# Nanobody design against a Spodoptera exigua DUF4219 protein

The nanobody covered a mostly helical surface of the DUF4219 domain-containing protein from Spodoptera exigua, where a hydrophobic patch of phenylalanine, methionine and isoleucine lay beside several lysines. All structures and binding effects described here were computed, and experiments might show something different.

Target sequence: MTTSSNGPYTMEKLKGTENYSTWKFSMKMVLIHEELWEYVEQETSDDKKGNKALARIALSVQPSVIPYIRTAKSAYEAWNNLKKKDVRRQRSMQKTRLTQEFVWN

Starting nanobody: QVQLVESGGGLVQAGGSLRLSCAASGSISDDYAMGWYRQAPGKQRELVAAINRGGLTNYADSVKGRFTISRDNAKNTVYLQMNSLKPGDTAVYYCNLDDLDEPTGLDYWGQGTQVTVSS

In silico complex, binder last:
Amino acid sequence: MTTSSNGPYTMEKLKGTENYSTWKFSMKMVLIHEELWEYVEQETSDDKKGNKALARIALSVQPSVIPYIRTAKSAYEAWNNLKKKDVRRQRSMQKTRLTQEFVWN
Amino acid sequence: QVQLVESGGGLVQAGGSLRLSCAASGSISDDYAMGWYRQAPGKQRELVAAINRGGLTNYADSVKGRFTISRDNAKNTVYLQMNSLKPGDTAVYYCNLDDLDEPTGLDYWGQGTQVTVSS
Repeated sequence: MTTSSNGPYTMEKLKGTENYSTWKFSMKMVLIHEELWEYVEQETSDDKKGNKALARIALSVQPSVIPYIRTAKSAYEAWNNLKKKDVRRQRSMQKTRLTQEFVWN
Repeated sequence: QVQLVESGGGLVQAGGSLRLSCAASGSISDDYAMGWYRQAPGKQRELVAAINRGGLTNYADSVKGRFTISRDNAKNTVYLQMNSLKPGDTAVYYCNLDDLDEPTGLDYWGQGTQVTVSS
């Protein structure tokens, strides 16, 4: 059976720290190929392309990840929220007292 | 900090080959991707090839079948084998490392190495 999906639906959705590295790489490549990476790399004023980039990111994550990007107003914000969350989660698993101070407050 | 040192650029005839190397040193995270971008005069910098730590690759359409990216994880070094070079491949080639430990998403960039393809 052939897939009809293009873009982020053919890649593994972001679940959390365990697949963040692979997801990040694959998602960046998709965004580069769709000429959307510039709207993720920095804040921009192009709402149309910026919103498309944000939608691509949102469609590439599992529902459990949505809360970490729900407040993002741009693809730049969403991308960096996920990056910060992954760093904090890794530190939480290794140094619980310090990561409790970093946990999304 | 991470430092990237490129080598292997130069002048080559069309149809020829070059191999670029980029060695990363310093405080490198456990989770990073490396790649090559290029910029010709008056053009925007563009992706050429990228490879993640696990060996997954991605290429610009313009270089597929001609260029091969590879890495030596023990040496933190990435290579770009460039075959069947064309004058349109003339550019400064920049090594890139995407480091997970930086919350702002800042990448590291090399100084660039010139590749010139003569007809």

Residues are numbered sequentially along each chain, not by an antibody scheme. Each trial changed the reference, meaning the best nanobody up to that point.

## Trial 1: D107S

Asp107 in the binder's CDR3 formed a salt bridge with target Lys28. Changing it to serine was predicted to boost binding, and the variant became the reference. Ser107 made no lasting contact, but the nanobody shifted: its Asp31 paired with target Lys24, Leu47 met target His33, and Leu100 met target Phe25. The gain probably came from this repositioning.

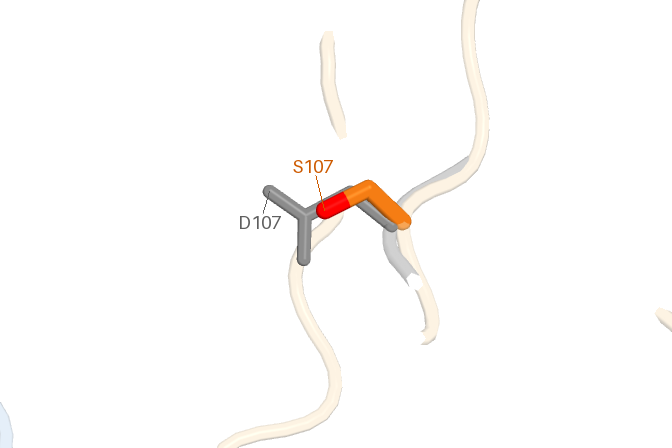
D107S, with the old side chain gray and the new one orange; target residues, blue in other close-ups, are too distant to appear. Here and below, any dashes link polar atoms that lie close in one sampled model; the text follows the consensus of the predictions, so the two can differ.

## Trial 2: D101N

CDR3 Asp101 had a salt bridge to target Lys24 and a backbone hydrogen bond to target Lys83. Asparagine was predicted to be neutral and was not adopted. It kept the backbone bond and hydrogen-bonded to Lys24, suggesting that the charge was dispensable.

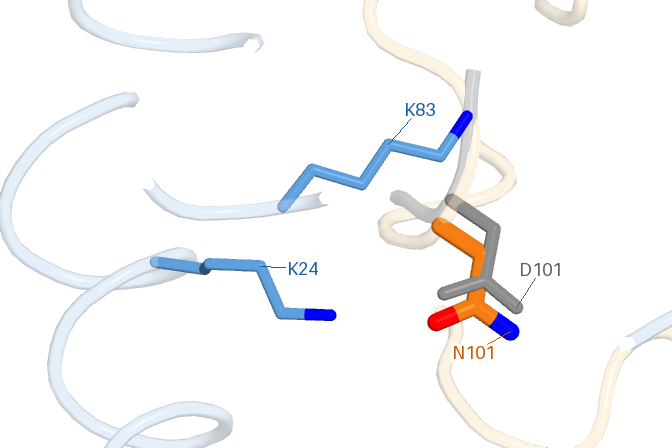
D101N beside target Lys24 and Lys83.

## Trial 3: A50K+N52L

In CDR2, Ala50 lay against target Phe25 and Met29, and Asn52 against Phe25. Predicted affinity decreased sharply, and no reliable binding position emerged. Burying a long, charged lysine against hydrophobic residues may have been costly, though N52L could also have contributed.

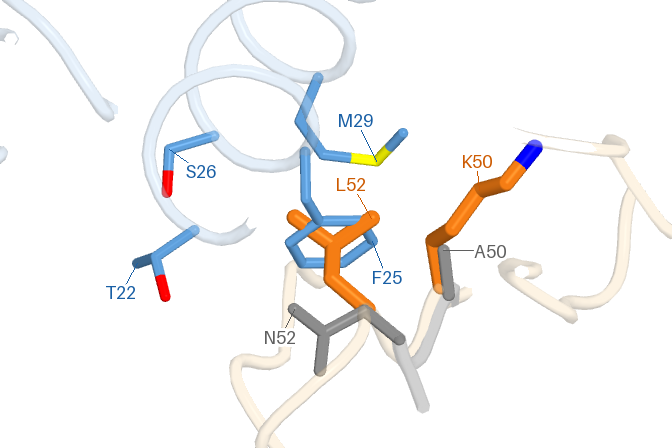
A50K+N52L near target Phe25 and Met29.

## Trial 4: A50W+D101W

Tryptophans replaced Ala50, which sat on target Phe25 and Met29, and Asp101, which engaged target Lys24 and Lys83. The pair was predicted to be strongly deleterious. The nanobody could not be placed with confidence, perhaps because one or both bulky rings lacked room.

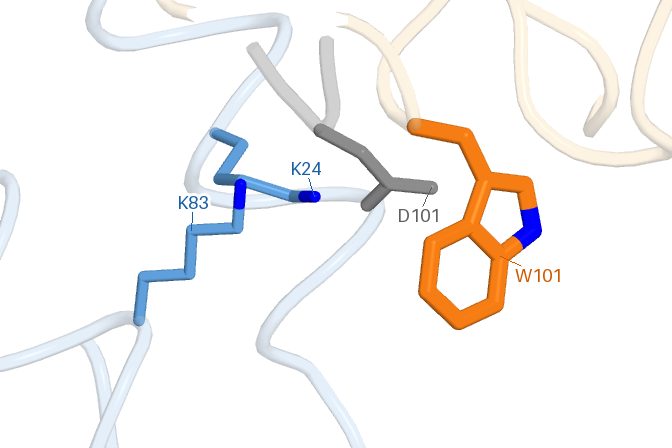
D101W with target Lys24 and Lys83.

## Trial 5: R53D+L56D+E102I+T104S

In CDR2, Arg53 had no stable contact and Leu56 rested on target Phe25. In CDR3, Glu102 grazed target Lys83, and Thr104 grazed target Glu41 and Tyr76. The variant scored below the reference.

Asp56 stayed on Phe25 and hydrogen-bonded to target Thr22. Binder Leu100 gained contact with target Lys24, while binder Leu47 lost target His33. These mixed effects did not single out a cause.

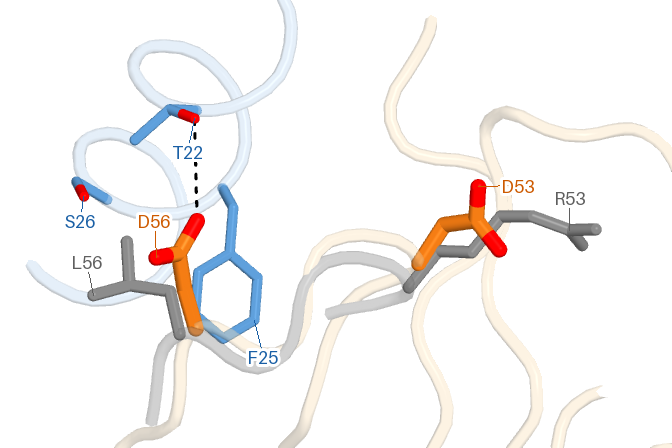
R53D+L56D near target Thr22, Phe25 and Ser26.

## Trial 6: L56T+N58K+Y59Q+G105I

Binder Leu56 and Asn58 touched target Phe25, with Asn58 also contacting target Met29 and hydrogen-bonding to His33. Binder Tyr59 and Gly105 only brushed target His33 and Glu41, respectively. The changes were expected to hurt binding severely and left the complex uncertain. Lys58 may have disrupted the bond to His33, but it was not tested alone.

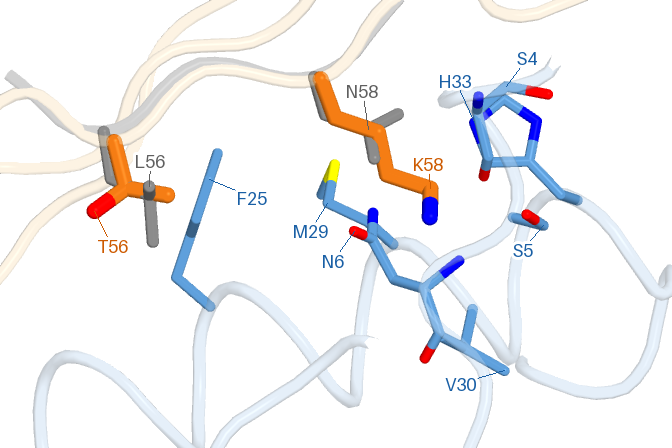
L56T+N58K with target Phe25, Met29 and His33.

## Trial 7: R53I+N58D+D101N+T104S

Binder Arg53 lacked a steady partner, whereas Asn58 contacted target Phe25, Met29 and His33. Binder Asp101 engaged target Lys24 and Lys83, and Thr104 skimmed target Glu41 and Tyr76. Predicted affinity increased, and all four changes entered the reference.

Asp58 lay against Met29 and His33, keeping the hydrogen bond, and Ser104 settled against Glu41. Asn101 behaved as in trial 2, Ile53 found no partner, and binder Leu47 lost His33. A carboxylate may suit the histidine better than an amide, although no single change could be credited.

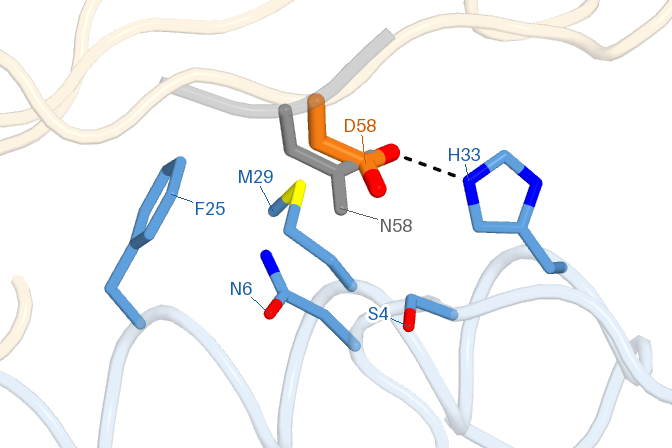
N58D among target Phe25, Met29 and His33.

## Trial 8: D31H+N52A+D98E+S104D

CDR1 Asp31 bonded to target Ser21 and Lys24, and CDR3 Asp98 formed a salt bridge with target Lys28. Binder Asn52 and Ser104 touched target Phe25 and Glu41, respectively. This combination scored far below the reference, with no dependable binding mode. Disturbed lysine pairings or repulsion between Asp104 and Glu41 were plausible causes.

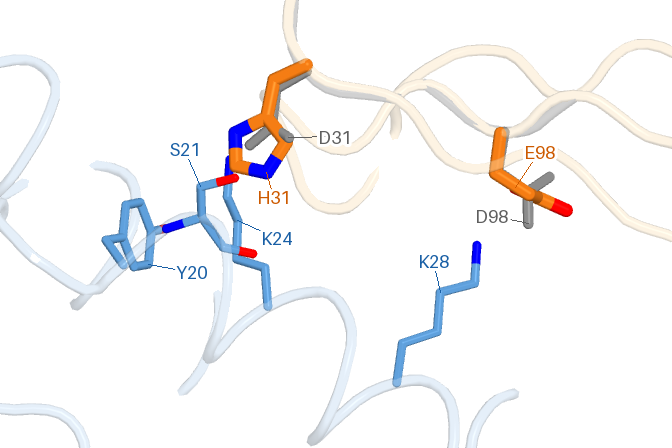
D31H+D98E near target Ser21, Lys24 and Lys28.

## Trial 9: E102I

In the current reference, binder Glu102 formed a salt bridge with target Lys83. Isoleucine was predicted to diminish binding. It made no persistent contact, and a new contact between binder Leu56 and target Thr22 apparently did not make up for the lost charge pair.

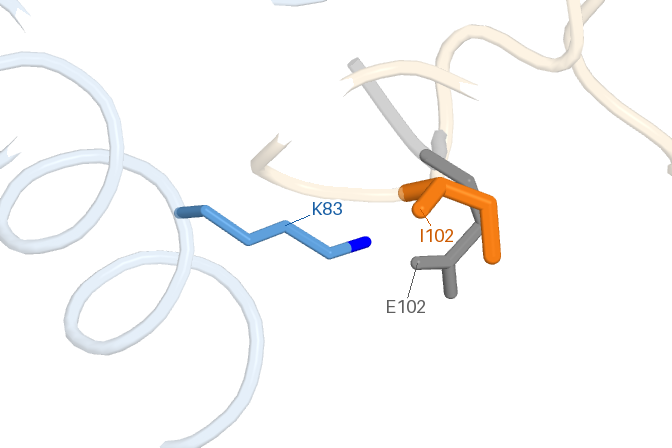
E102I beside target Lys83.

## Trial 10: I53R+L56D+N101D+S104I

Binder Ile53 had no regular partner, Leu56 touched target Phe25, Asn101 bonded to target Lys24 and Lys83, and Ser104 met target Glu41. Predicted affinity decreased steeply, and the nanobody's placement became uncertain. Since Arg53 and Asp101 had been tolerated earlier, L56D and S104I were the likelier causes, although Asp56 had fitted into the interface in trial 5.

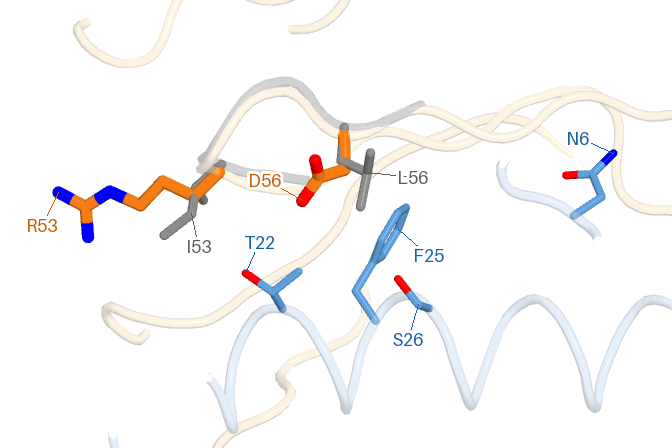
I53R+L56D near target Thr22, Phe25 and Ser26.

## Trial 11: I51L+L56T+T57V+E102D

Binder Leu56 lay on target Phe25, which Ile51 and Thr57 touched only lightly, and Glu102 paired with target Lys83. The set was predicted to be highly deleterious. Without a trustworthy complex, the effects of remodelling CDR2 and shortening the CDR3 acid could not be separated.

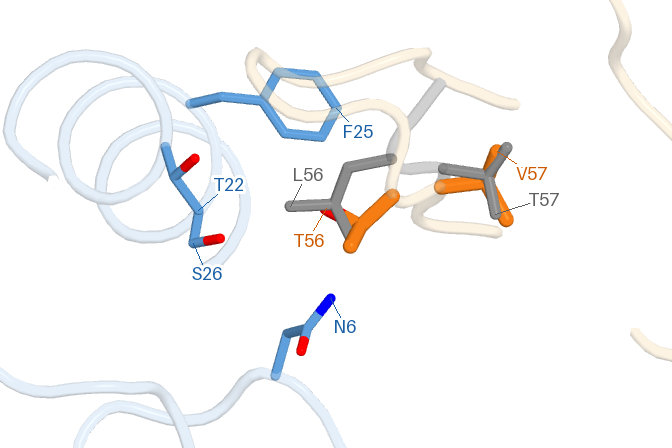
L56T+T57V with target Thr22, Phe25 and Ser26.

## Trial 12: L56F+T57S+D98G+S104Y

Binder Leu56 and, marginally, Thr57 contacted target Phe25, while Asp98 paired with target Lys28 and Ser104 met target Glu41. The variant scored far below the reference and found no convincing orientation. Glycine could not preserve the salt bridge, and the added aromatic rings may have crowded the interface.

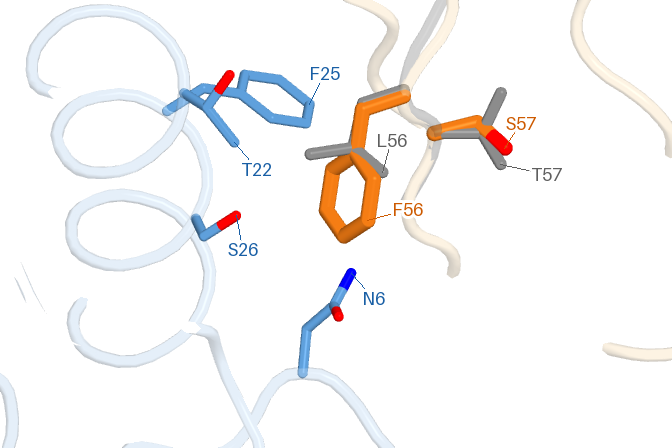
L56F+T57S near target Thr22, Phe25 and Ser26.

## Trial 13: A33L+N52D+Y59F+S104D

Binder Ala33, in CDR1, and Asn52 both rested on target Phe25. Binder Tyr59 brushed target His33, and Ser104 touched target Glu41. These changes were predicted to diminish binding greatly, and no reliable structure resulted. Extra bulk or charge around Phe25 may have been responsible, as may an acid beside Glu41.

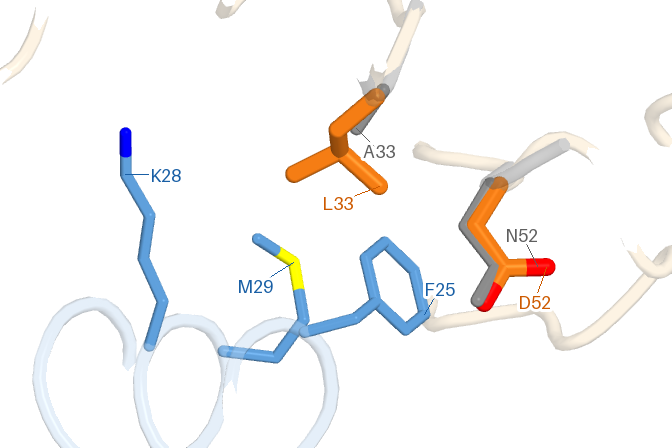
A33L+N52D with target Phe25, Lys28 and Met29.

## Trial 14: E102D

This change shortened binder Glu102, the salt-bridge partner of target Lys83, by one methylene group. It was expected to hurt binding badly, and the binding position was no longer well defined. Aspartate may have lacked the reach, but the contacts did not explain why it fared worse than isoleucine. This change alone could have accounted for trial 11.

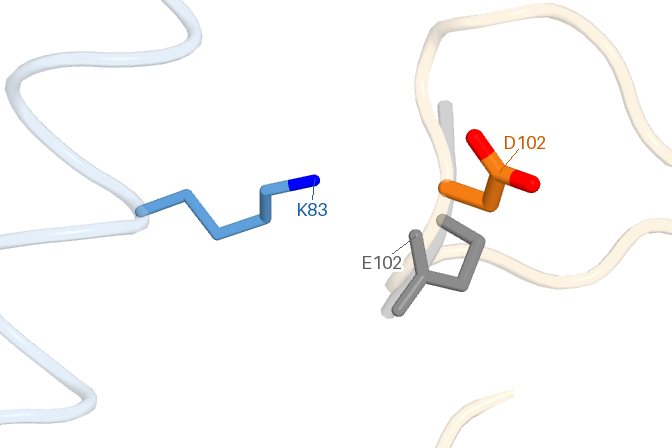
E102D beside target Lys83.

## Trial 15: A50F+L100Y+P103I+S104K

Binder Ala50 contacted target Phe25 and Met29, and Leu100 also met Phe25. Binder Pro103 nestled against target Trp37 and Trp79, and Ser104 against target Glu41. Predicted affinity decreased markedly, leaving no credible arrangement. As in trials 3 and 4, enlarging position 50 was a suspect, though losing proline's rigid fit could also have mattered.

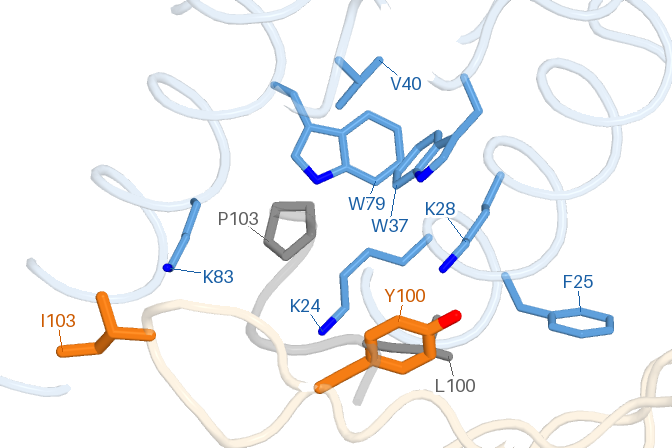
L100Y+P103I among target Phe25, Trp37 and Trp79.

## Trial 16: L56N+Y59H

Binder Leu56 sat on target Phe25, and Tyr59 made glancing contact with target His33. The pair was predicted to be beneficial and was kept. Asn56 remained on Phe25 and added a hydrogen bond to target Thr22. His59 had no lasting contact, while binder Leu47 regained target His33. The amide may have supplied the bond seen with Asp56 without the cost of a charge, but neither change was tested alone.

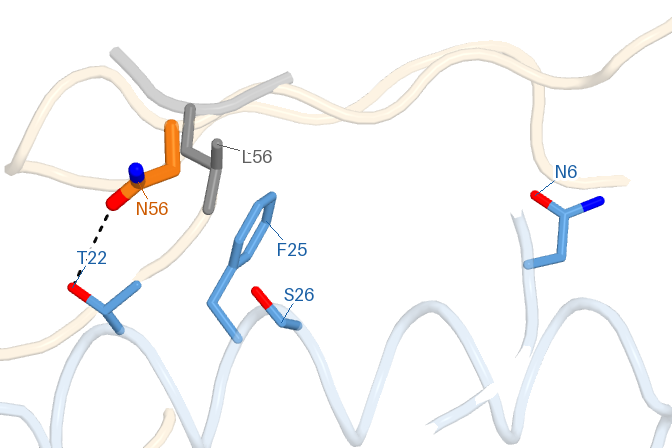
L56N near target Thr22, Phe25 and Ser26.

## The final design

The best design came from trial 16 and carried R53I+L56N+N58D+Y59H+D101N+T104S+D107S. It scored far above the starting nanobody, and its interface was predicted with moderate confidence.

Final sequence: QVQLVESGGGLVQAGGSLRLSCAASGSISDDYAMGWYRQAPGKQRELVAAINIGGNTDHADSVKGRFTISRDNAKNTVYLQMNSLKPGDTAVYYCNLDDLNEPSGLSYWGQGTQVTVSS

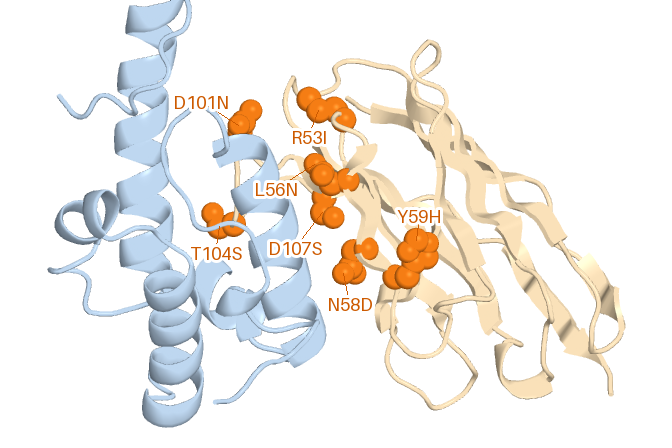
The final complex, with the target pale blue, the binder pale orange and side chains that differ from the start as orange spheres.

## What this target wants from a binder

The predictions favored a close fit around target Phe25, formed by binder Ala33, Ala50, Asn52, Asn56, Asp58 and Leu100. Further nonpolar contact came from framework Leu47 on target Ile32 and His33, and from binder Pro103 on target Trp37 and Trp79. Compact hydrogen-bonding side chains suited positions 56 and 58, facing target Thr22 and His33.

The favored design met target Lys24, Lys28 and Lys83 with Asp31, Asp98 and Glu102, respectively. Single changes supported glutamate specifically at 102, either aspartate or asparagine at 101, and serine over aspartate at 107, so not every salt bridge was worth keeping.

The predictions argued most directly against shortening Glu102 or making it hydrophobic. They also disfavored enlarging binder Ala33 or Ala50 and replacing Asp31, Asn52, Asp98 or Pro103, though that evidence came only from combined changes.